Designing a minibinder for a phage tail assembly protein

The starting design is a helical, 75-residue minibinder that rests its second and third helices against a phage tail assembly protein from Pseudomonadota. All structures and binding effects here are inferred by computation, not observed.

Target: MVAKITKPAGADEDKKDLPAWLKPGDGFVDVVLSRALDLSGSKTTVLRVREVTVDDQLTVEEMKGSEARKEISLFANLCEVSPADIAKLPLRDYARLQASLGVFTD

Starting binder: SEEIRELLAEIAELFRRAAKRGYSEPFFIGRIIYNYLRRRAERGLSRRERERVIRQLRRLLRKLRREYERLKREQ

Structure prediction before any mutation:
């Protein structure tokens, strides 16, 4: 009952239609990787992407470097891993991170 | 599909208008999502996937229009 009052109907509909590898939570999205990866010595199957904030957006926009490096830095901050860990992701898993940003739009 | 192409074109035009006004920086997150959806659409989609992409593009366009108008008012 209470949860229905606190969420827009459109947001609930969109979450029902998410790929199996996107698992939204309260203030984050868990992204299931296409396979287990060794990130900084840890065998990792899920990356938790924190919901992006205005501060995150401003921080990235103030950075110097290519747009690609800024994007990698954004995901490193949101996932609490190193930029090198993000840069090592297979392209299919990187695309899953990009998709996760759309979970909290609107 | 034609609806997807139209939505992509509208969002791309909004990015161009935002850049002309100097608003390009606030649209960084939106551009990441746009690029993902554009690339997804280029690879071919089932009917269910197409419907999902259309909903996501509509939502993105609505959000970017709101951000554009907000920044315009603040100027």
């Amino acid at each position: 009952m209470v949860a229905k009052i606190t969420k827009p109907a459109g947001a609930d509909e969109d979450k029902k239609d998410l790929p199996a590898w996107l698992k939204p939570g309260d203030g984050f999205v868990d992204v299931v990787l296409s396979r287990a990866l060794d990130l900084s010595g840890s065998k990792t199957t899920v990356l938790r992407v924190r919901e992006v904030t205005v501060d995150d957006q401003l921080t990235v926009e103030e950075m110097k470097g290519s747009e690609a490096r800024k994007e990698i830095s954004l995901f490193a901050n949101l996932c609490e891993v190193s930029p090198a860990d993000i840069a090592k992701l297979p392209l299919r898993d990187y695309a899953r991170l990009q998709a996760s940003l759309g979970v909290f739009t609107d | 599909s034609e609806e997807i192409r139209e939505l992509l074109a509208e969002i791309a035009e909004l990015f161009r208008r935002a850049a002309k006004r100097g608003y390009s920086e606030p649209f960084f997150i939106g551009r990441i999502i746009y690029n993902y959806l554009r690339r997804r659409a280029e690879r071919g989609l089932s009917r269910r996937e197409r419907e999902r992409v259309i909903r996501q593009l509509r939502r993105l366009l609505r959000k970017l229009r709101r951000e554009y108008e907000r920044l315009k008012r603040e100027q």

On the binder's second helix, F28, I29, I32, I33 and Y36 cover a partly nonpolar target surface that includes V60, A95, A99, L101 and G102. On its third helix, R52, R55 and R59 form salt bridges with the target's acidic D14 and D17. Each mutant is built from, and compared with, the reference, meaning the best design so far. All edits are to the binder.

1. Q: If I introduce F28M, R62E and K63R, does predicted binding go down? A: Yes, it drops sharply, and the reference stays. F28 lies against the target's V60, E67, K70 and E71, K63 meets target T105, and R62 has no stable partner. The mutant cannot be placed reliably on the target. Losing the broad aromatic ring may matter, but the three edits cannot be separated.

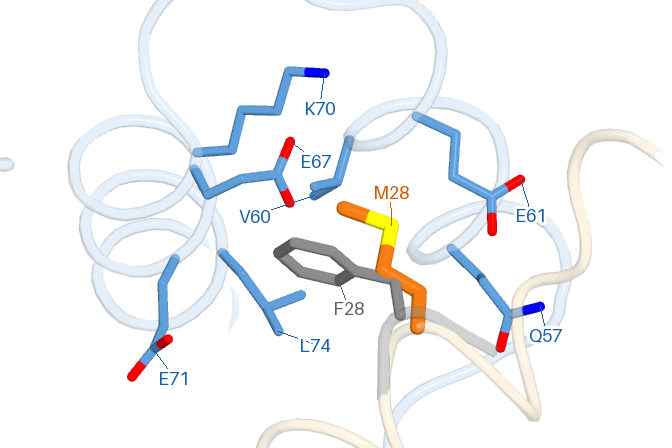
F28M laid onto the reference pose near target V60, E67, K70 and E71, with the old side chain gray, the new one orange and target residues blue. Throughout, dashed lines are the polar contacts of just the one model drawn; a bond that most other predictions lack is treated as absent in the text.

2. Q: Would the binder be expected to bind better or worse after S24K? A: Better, so S24K enters the reference. On the second helix, serine makes no lasting contact, whereas lysine just reaches the target's E61. A positive charge plausibly suits this acidic neighbor, although the contact is faint and the binder's R55 loses its salt bridge to target D14.

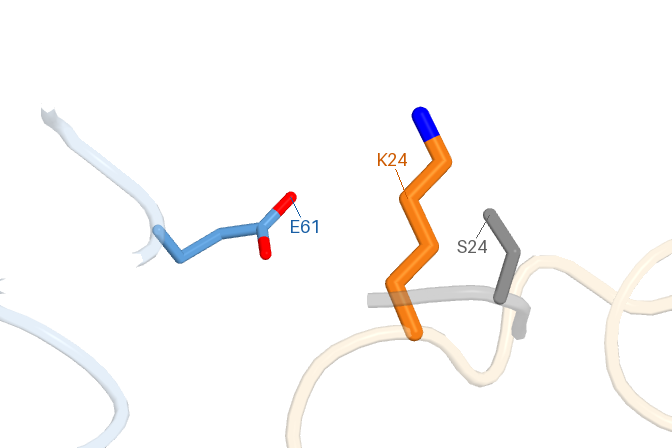
S24K beside target E61.

3. Q: What do P26L, F28Y and I33V do to predicted binding? A: They weaken it and are dropped. Position 26 grazes the target's Q57 either way. Y28 keeps target V60 and hydrogen-bonds to the E71 backbone, but gives up the snug contact with K70 and E71. The smaller V33 still meets target L101 and G102. Looser packing could be responsible, though no edit is isolated.

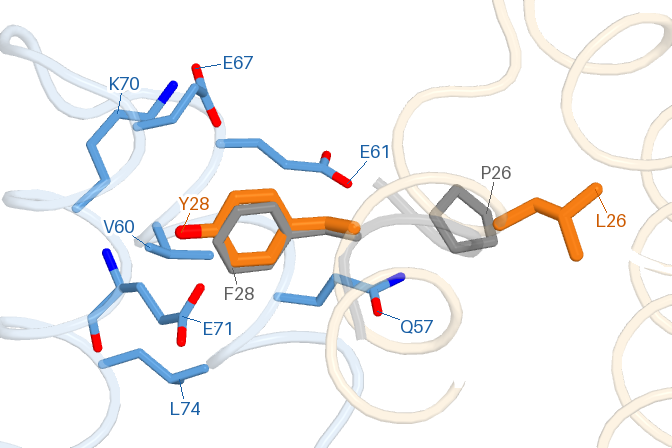
F28Y and P26L with target Q57, V60, K70 and E71.

4. Q: I'm curious whether G44E leaves the target bound more firmly in the model. A: No, just about as firmly, and it is not kept. Neither glycine nor glutamate in this binder loop holds on to the target. Elsewhere, the binder's E25 loses contact with target L58 at no evident cost.

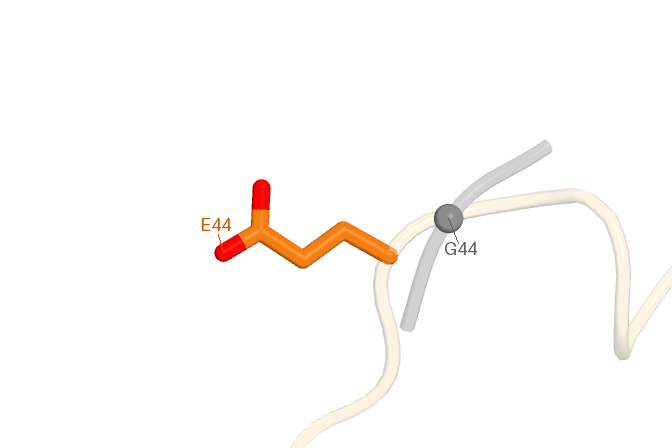
G44E, with no target residue close enough to draw.

5. Q: So if I introduce R31T, R52L and R55L, does computed binding fall? A: Yes, steeply, and the reference stands. R31 only brushes the target's E67, but R52 and R55 both form salt bridges with target D17, which leucine cannot do. No dependable binding arrangement emerges. Removing three positive charges near acidic residues may explain this, without singling out any one.

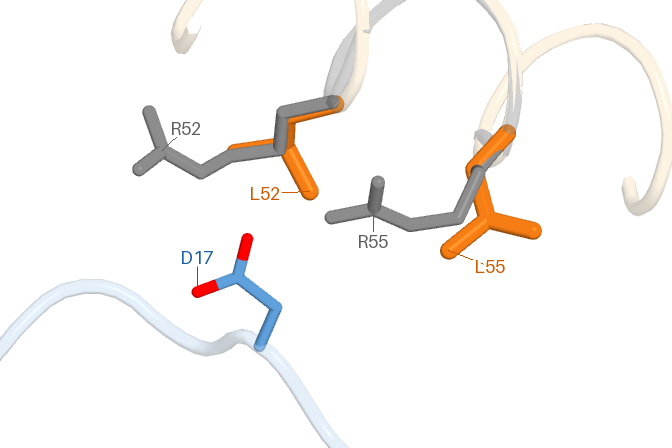
R52L and R55L laid onto the reference pose near target D17.

6. Q: Is predicted binding better or worse after I29S? A: Much worse, so isoleucine stays. I29, on the second helix, rests against the target's Q57. Serine hydrogen-bonds to that residue instead, and the binder shifts position. The new polar bonds apparently cannot replace a well-fitted nonpolar side chain.

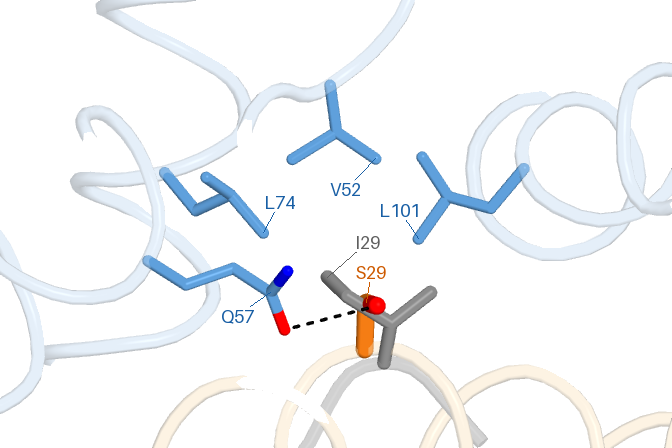
I29S among target V52, Q57, L74 and L101.

7. Q: What does I29L do to modelled binding? A: It weakens binding and is set aside. Leucine leans on the target's L101 instead of Q57, and the binder's I33 gains contact with target T105. Since leucine and isoleucine match in size and greasiness, shape probably matters here too.

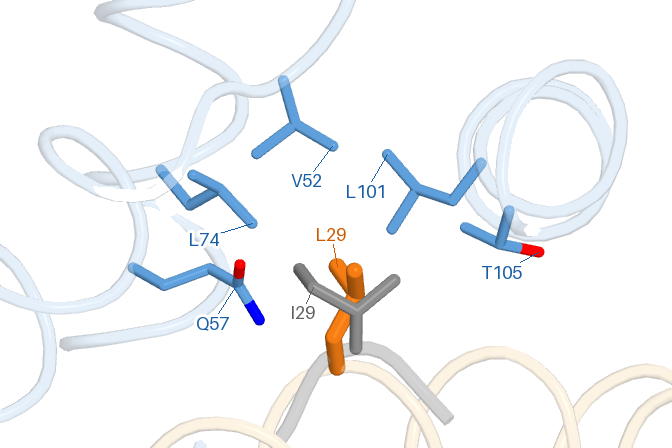
I29L with target Q57, L74, L101 and T105.

8. Q: Does Q56M leave the target held more firmly in the prediction? A: Yes, more firmly, and it joins S24K in the reference. Glutamine on the third helix has no steady partner, while methionine settles against the target's G102. A flexible nonpolar chain likely suits the surface that glycine leaves open. The binder's R52 also gains target P19, while Y36 and R59 lose close packing with target Q98 and D106, respectively.

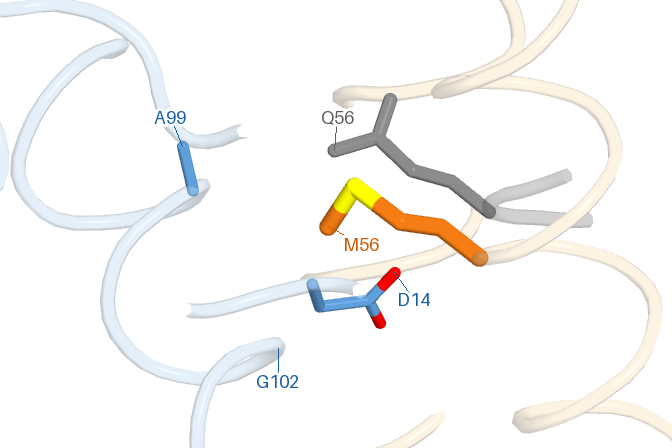
Q56M near target D14, A99 and G102.

9. Q: If I introduce R52E, does predicted binding go down? A: Yes, by a lot, and the reference is unchanged. R52 makes a salt bridge and a backbone hydrogen bond with the target's D17, and touches P19. Glutamate keeps only P19. The binder's Y36 and R59 regain the packing just lost, but in this setting that seems not to offset the lost charge pairing.

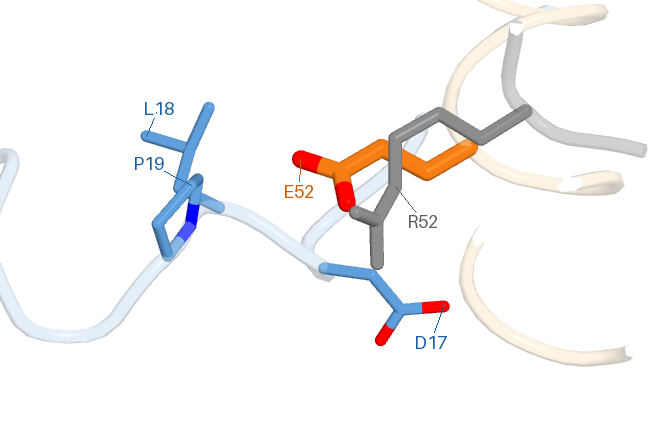
R52E beside target D17, L18 and P19.

10. Q: Should the binder bind better or worse after Y36V, by prediction? A: Far worse, so it is discarded. Y36, on the second helix, covers the target's A95 and A99. With valine, the model finds no trustworthy fit. A short, branched side chain may fill this space poorly in the current arrangement.

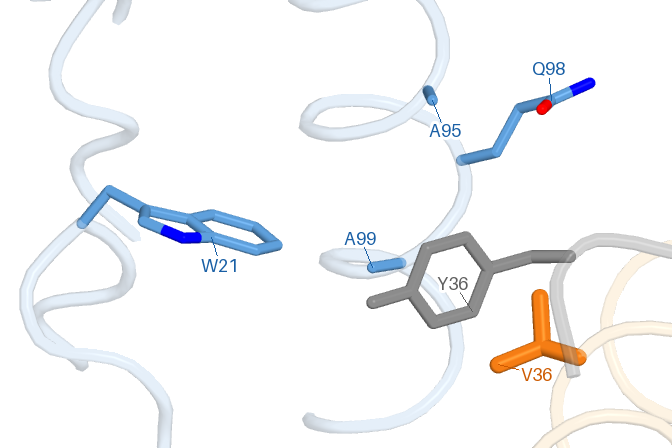
Y36V near target W21, A95, Q98 and A99.

11. Q: What does Y36M do to computed binding? A: It greatly weakens binding, and tyrosine remains. Methionine is longer and more flexible than valine, yet the binder again has no reliable placement. Nonpolar character alone seems insufficient to replace the ring over target A95 and A99.

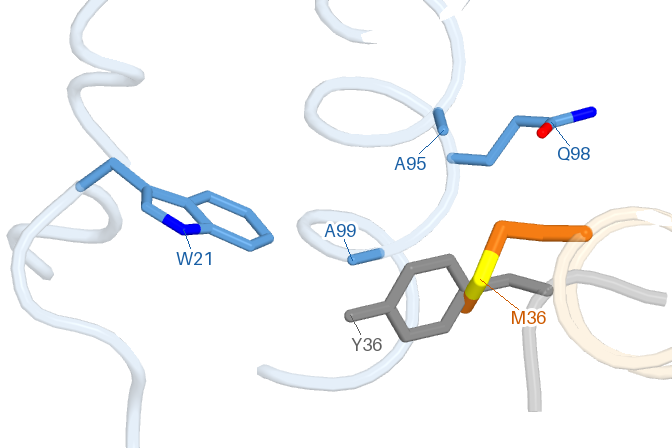
Y36M near target W21, A95, Q98 and A99.

12. Q: I wonder whether Y36G, R52E and R59K together give a firmer predicted hold. A: Yes, firmer, and all three enter the reference. G36 only skims the target's A95, Q98 and A99, and E52 again keeps P19 while losing D17. K59 retains the salt bridge to target D106 but hydrogen-bonds to the G102 backbone instead of T105. The binder's I29, I32 and L37 gain contacts with target L101, F75 and A99, respectively, while E25 and F28 lose contacts around target E61, K70 and E71. Having no side chain at 36 may let the helix settle in a way valine and methionine do not. No edit can take sole credit, and R52E, harmful alone, evidently depends on its context.

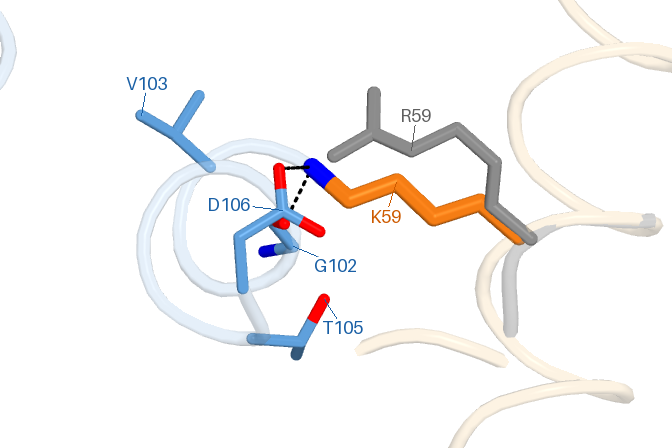
R59K near target G102, T105 and D106, with the old binder laid onto the new pose.

13. Q: So if I introduce R31K, N35R and R39I, does modelled binding drop? A: No, it holds steady, and none is kept. Position 31 stays unengaged. R35 trades asparagine's light touch on the target's Q98 for a salt bridge with E71. I39 meets target L91 and A95 as arginine does, suggesting either can supply the nonpolar surface.

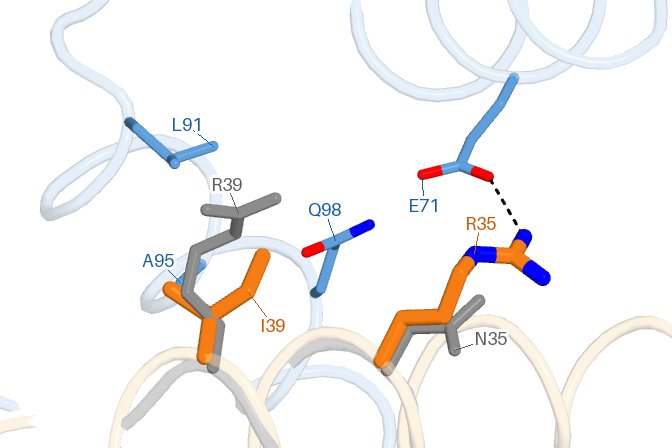
R39I and N35R with target E71, L91, A95 and Q98.

14. Q: Would predicted binding be better or worse after E25A, N35R and I54V? A: Neither, it should be similar, so the reference stays. E25 grazes the target's Q57, A25 grazes Q57 and E61, and position 54 remains out of contact. R35 bridges to target E67 and E71, and the binder's F28 and R31 also engage E67. These added contacts do not translate into a gain.

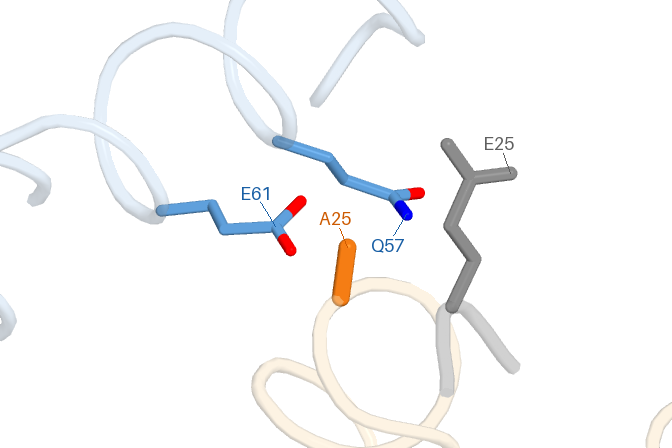
E25A beside target Q57 and E61.

15. Q: What does R31K alone do to predicted binding? A: Nothing notable, and it is not adopted. The edit preserves the charge, and neither side chain has a lasting target contact.

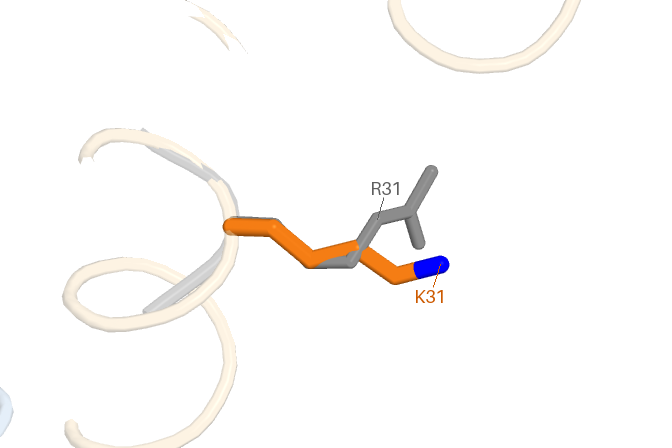
R31K, with no target residue near enough to show.

16. Q: Is the target expected to be bound more firmly after R48Q? A: No, about as firmly, so the reference remains. R48, on the third helix, just reaches the target's K16, and glutamine loses that touch. So marginal a contact probably contributes little.

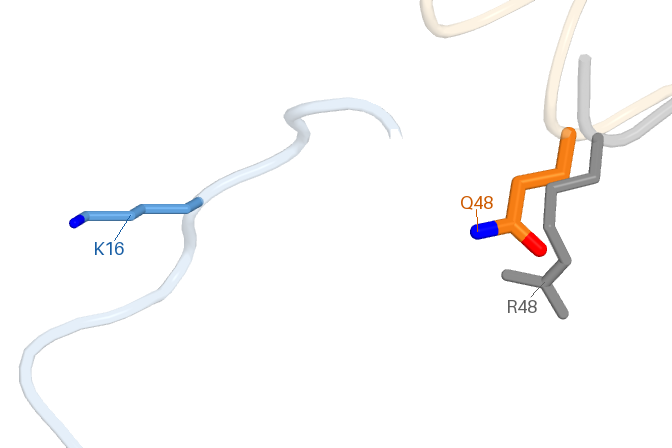
R48Q near target K16.

The best design is mutant 12, carrying S24K, Y36G, R52E, Q56M and R59K. Its interface is modelled with confidence, and it is predicted to bind far better than the start.

Final binder: SEEIRELLAEIAELFRRAAKRGYKEPFFIGRIIYNGLRRRAERGLSRREREEVIRMLRKLLRKLRREYERLKREQ

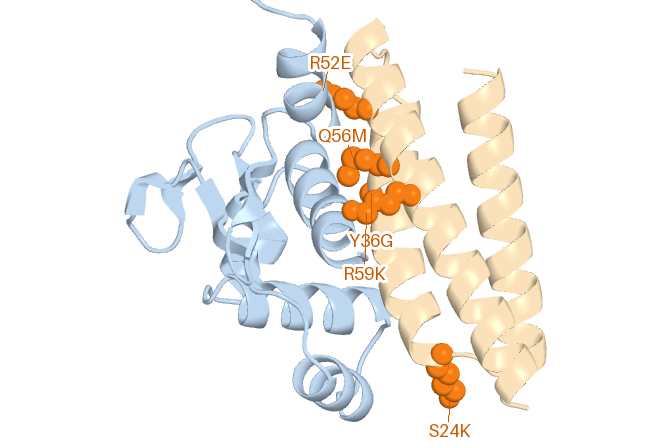
The whole final complex, with the target pale blue, the binder pale orange and side chains that differ from the start as orange spheres.

For this target, the predictions favor a closely fitted nonpolar face on the binder's second helix. F28 meets target V60, I29, I32 and I33 gather around target L101, and L37 covers target A99. Position 39 offers arginine's carbon chain or isoleucine to target L91 and A95. On the third helix, they favor methionine at 56, against target P19 and A99, and a positive side chain at 59 to pair with target D106. Lysine is preferred to serine at 24.

The predictions disfavor serine or leucine at 29, valine or methionine at 36, and R52E by itself. Glycine at 36 and glutamate at 52 are supported only as a set with K59. Extra salt bridges from position 35, and the edits tried at the peripheral positions 44 and 48, bring no predicted benefit.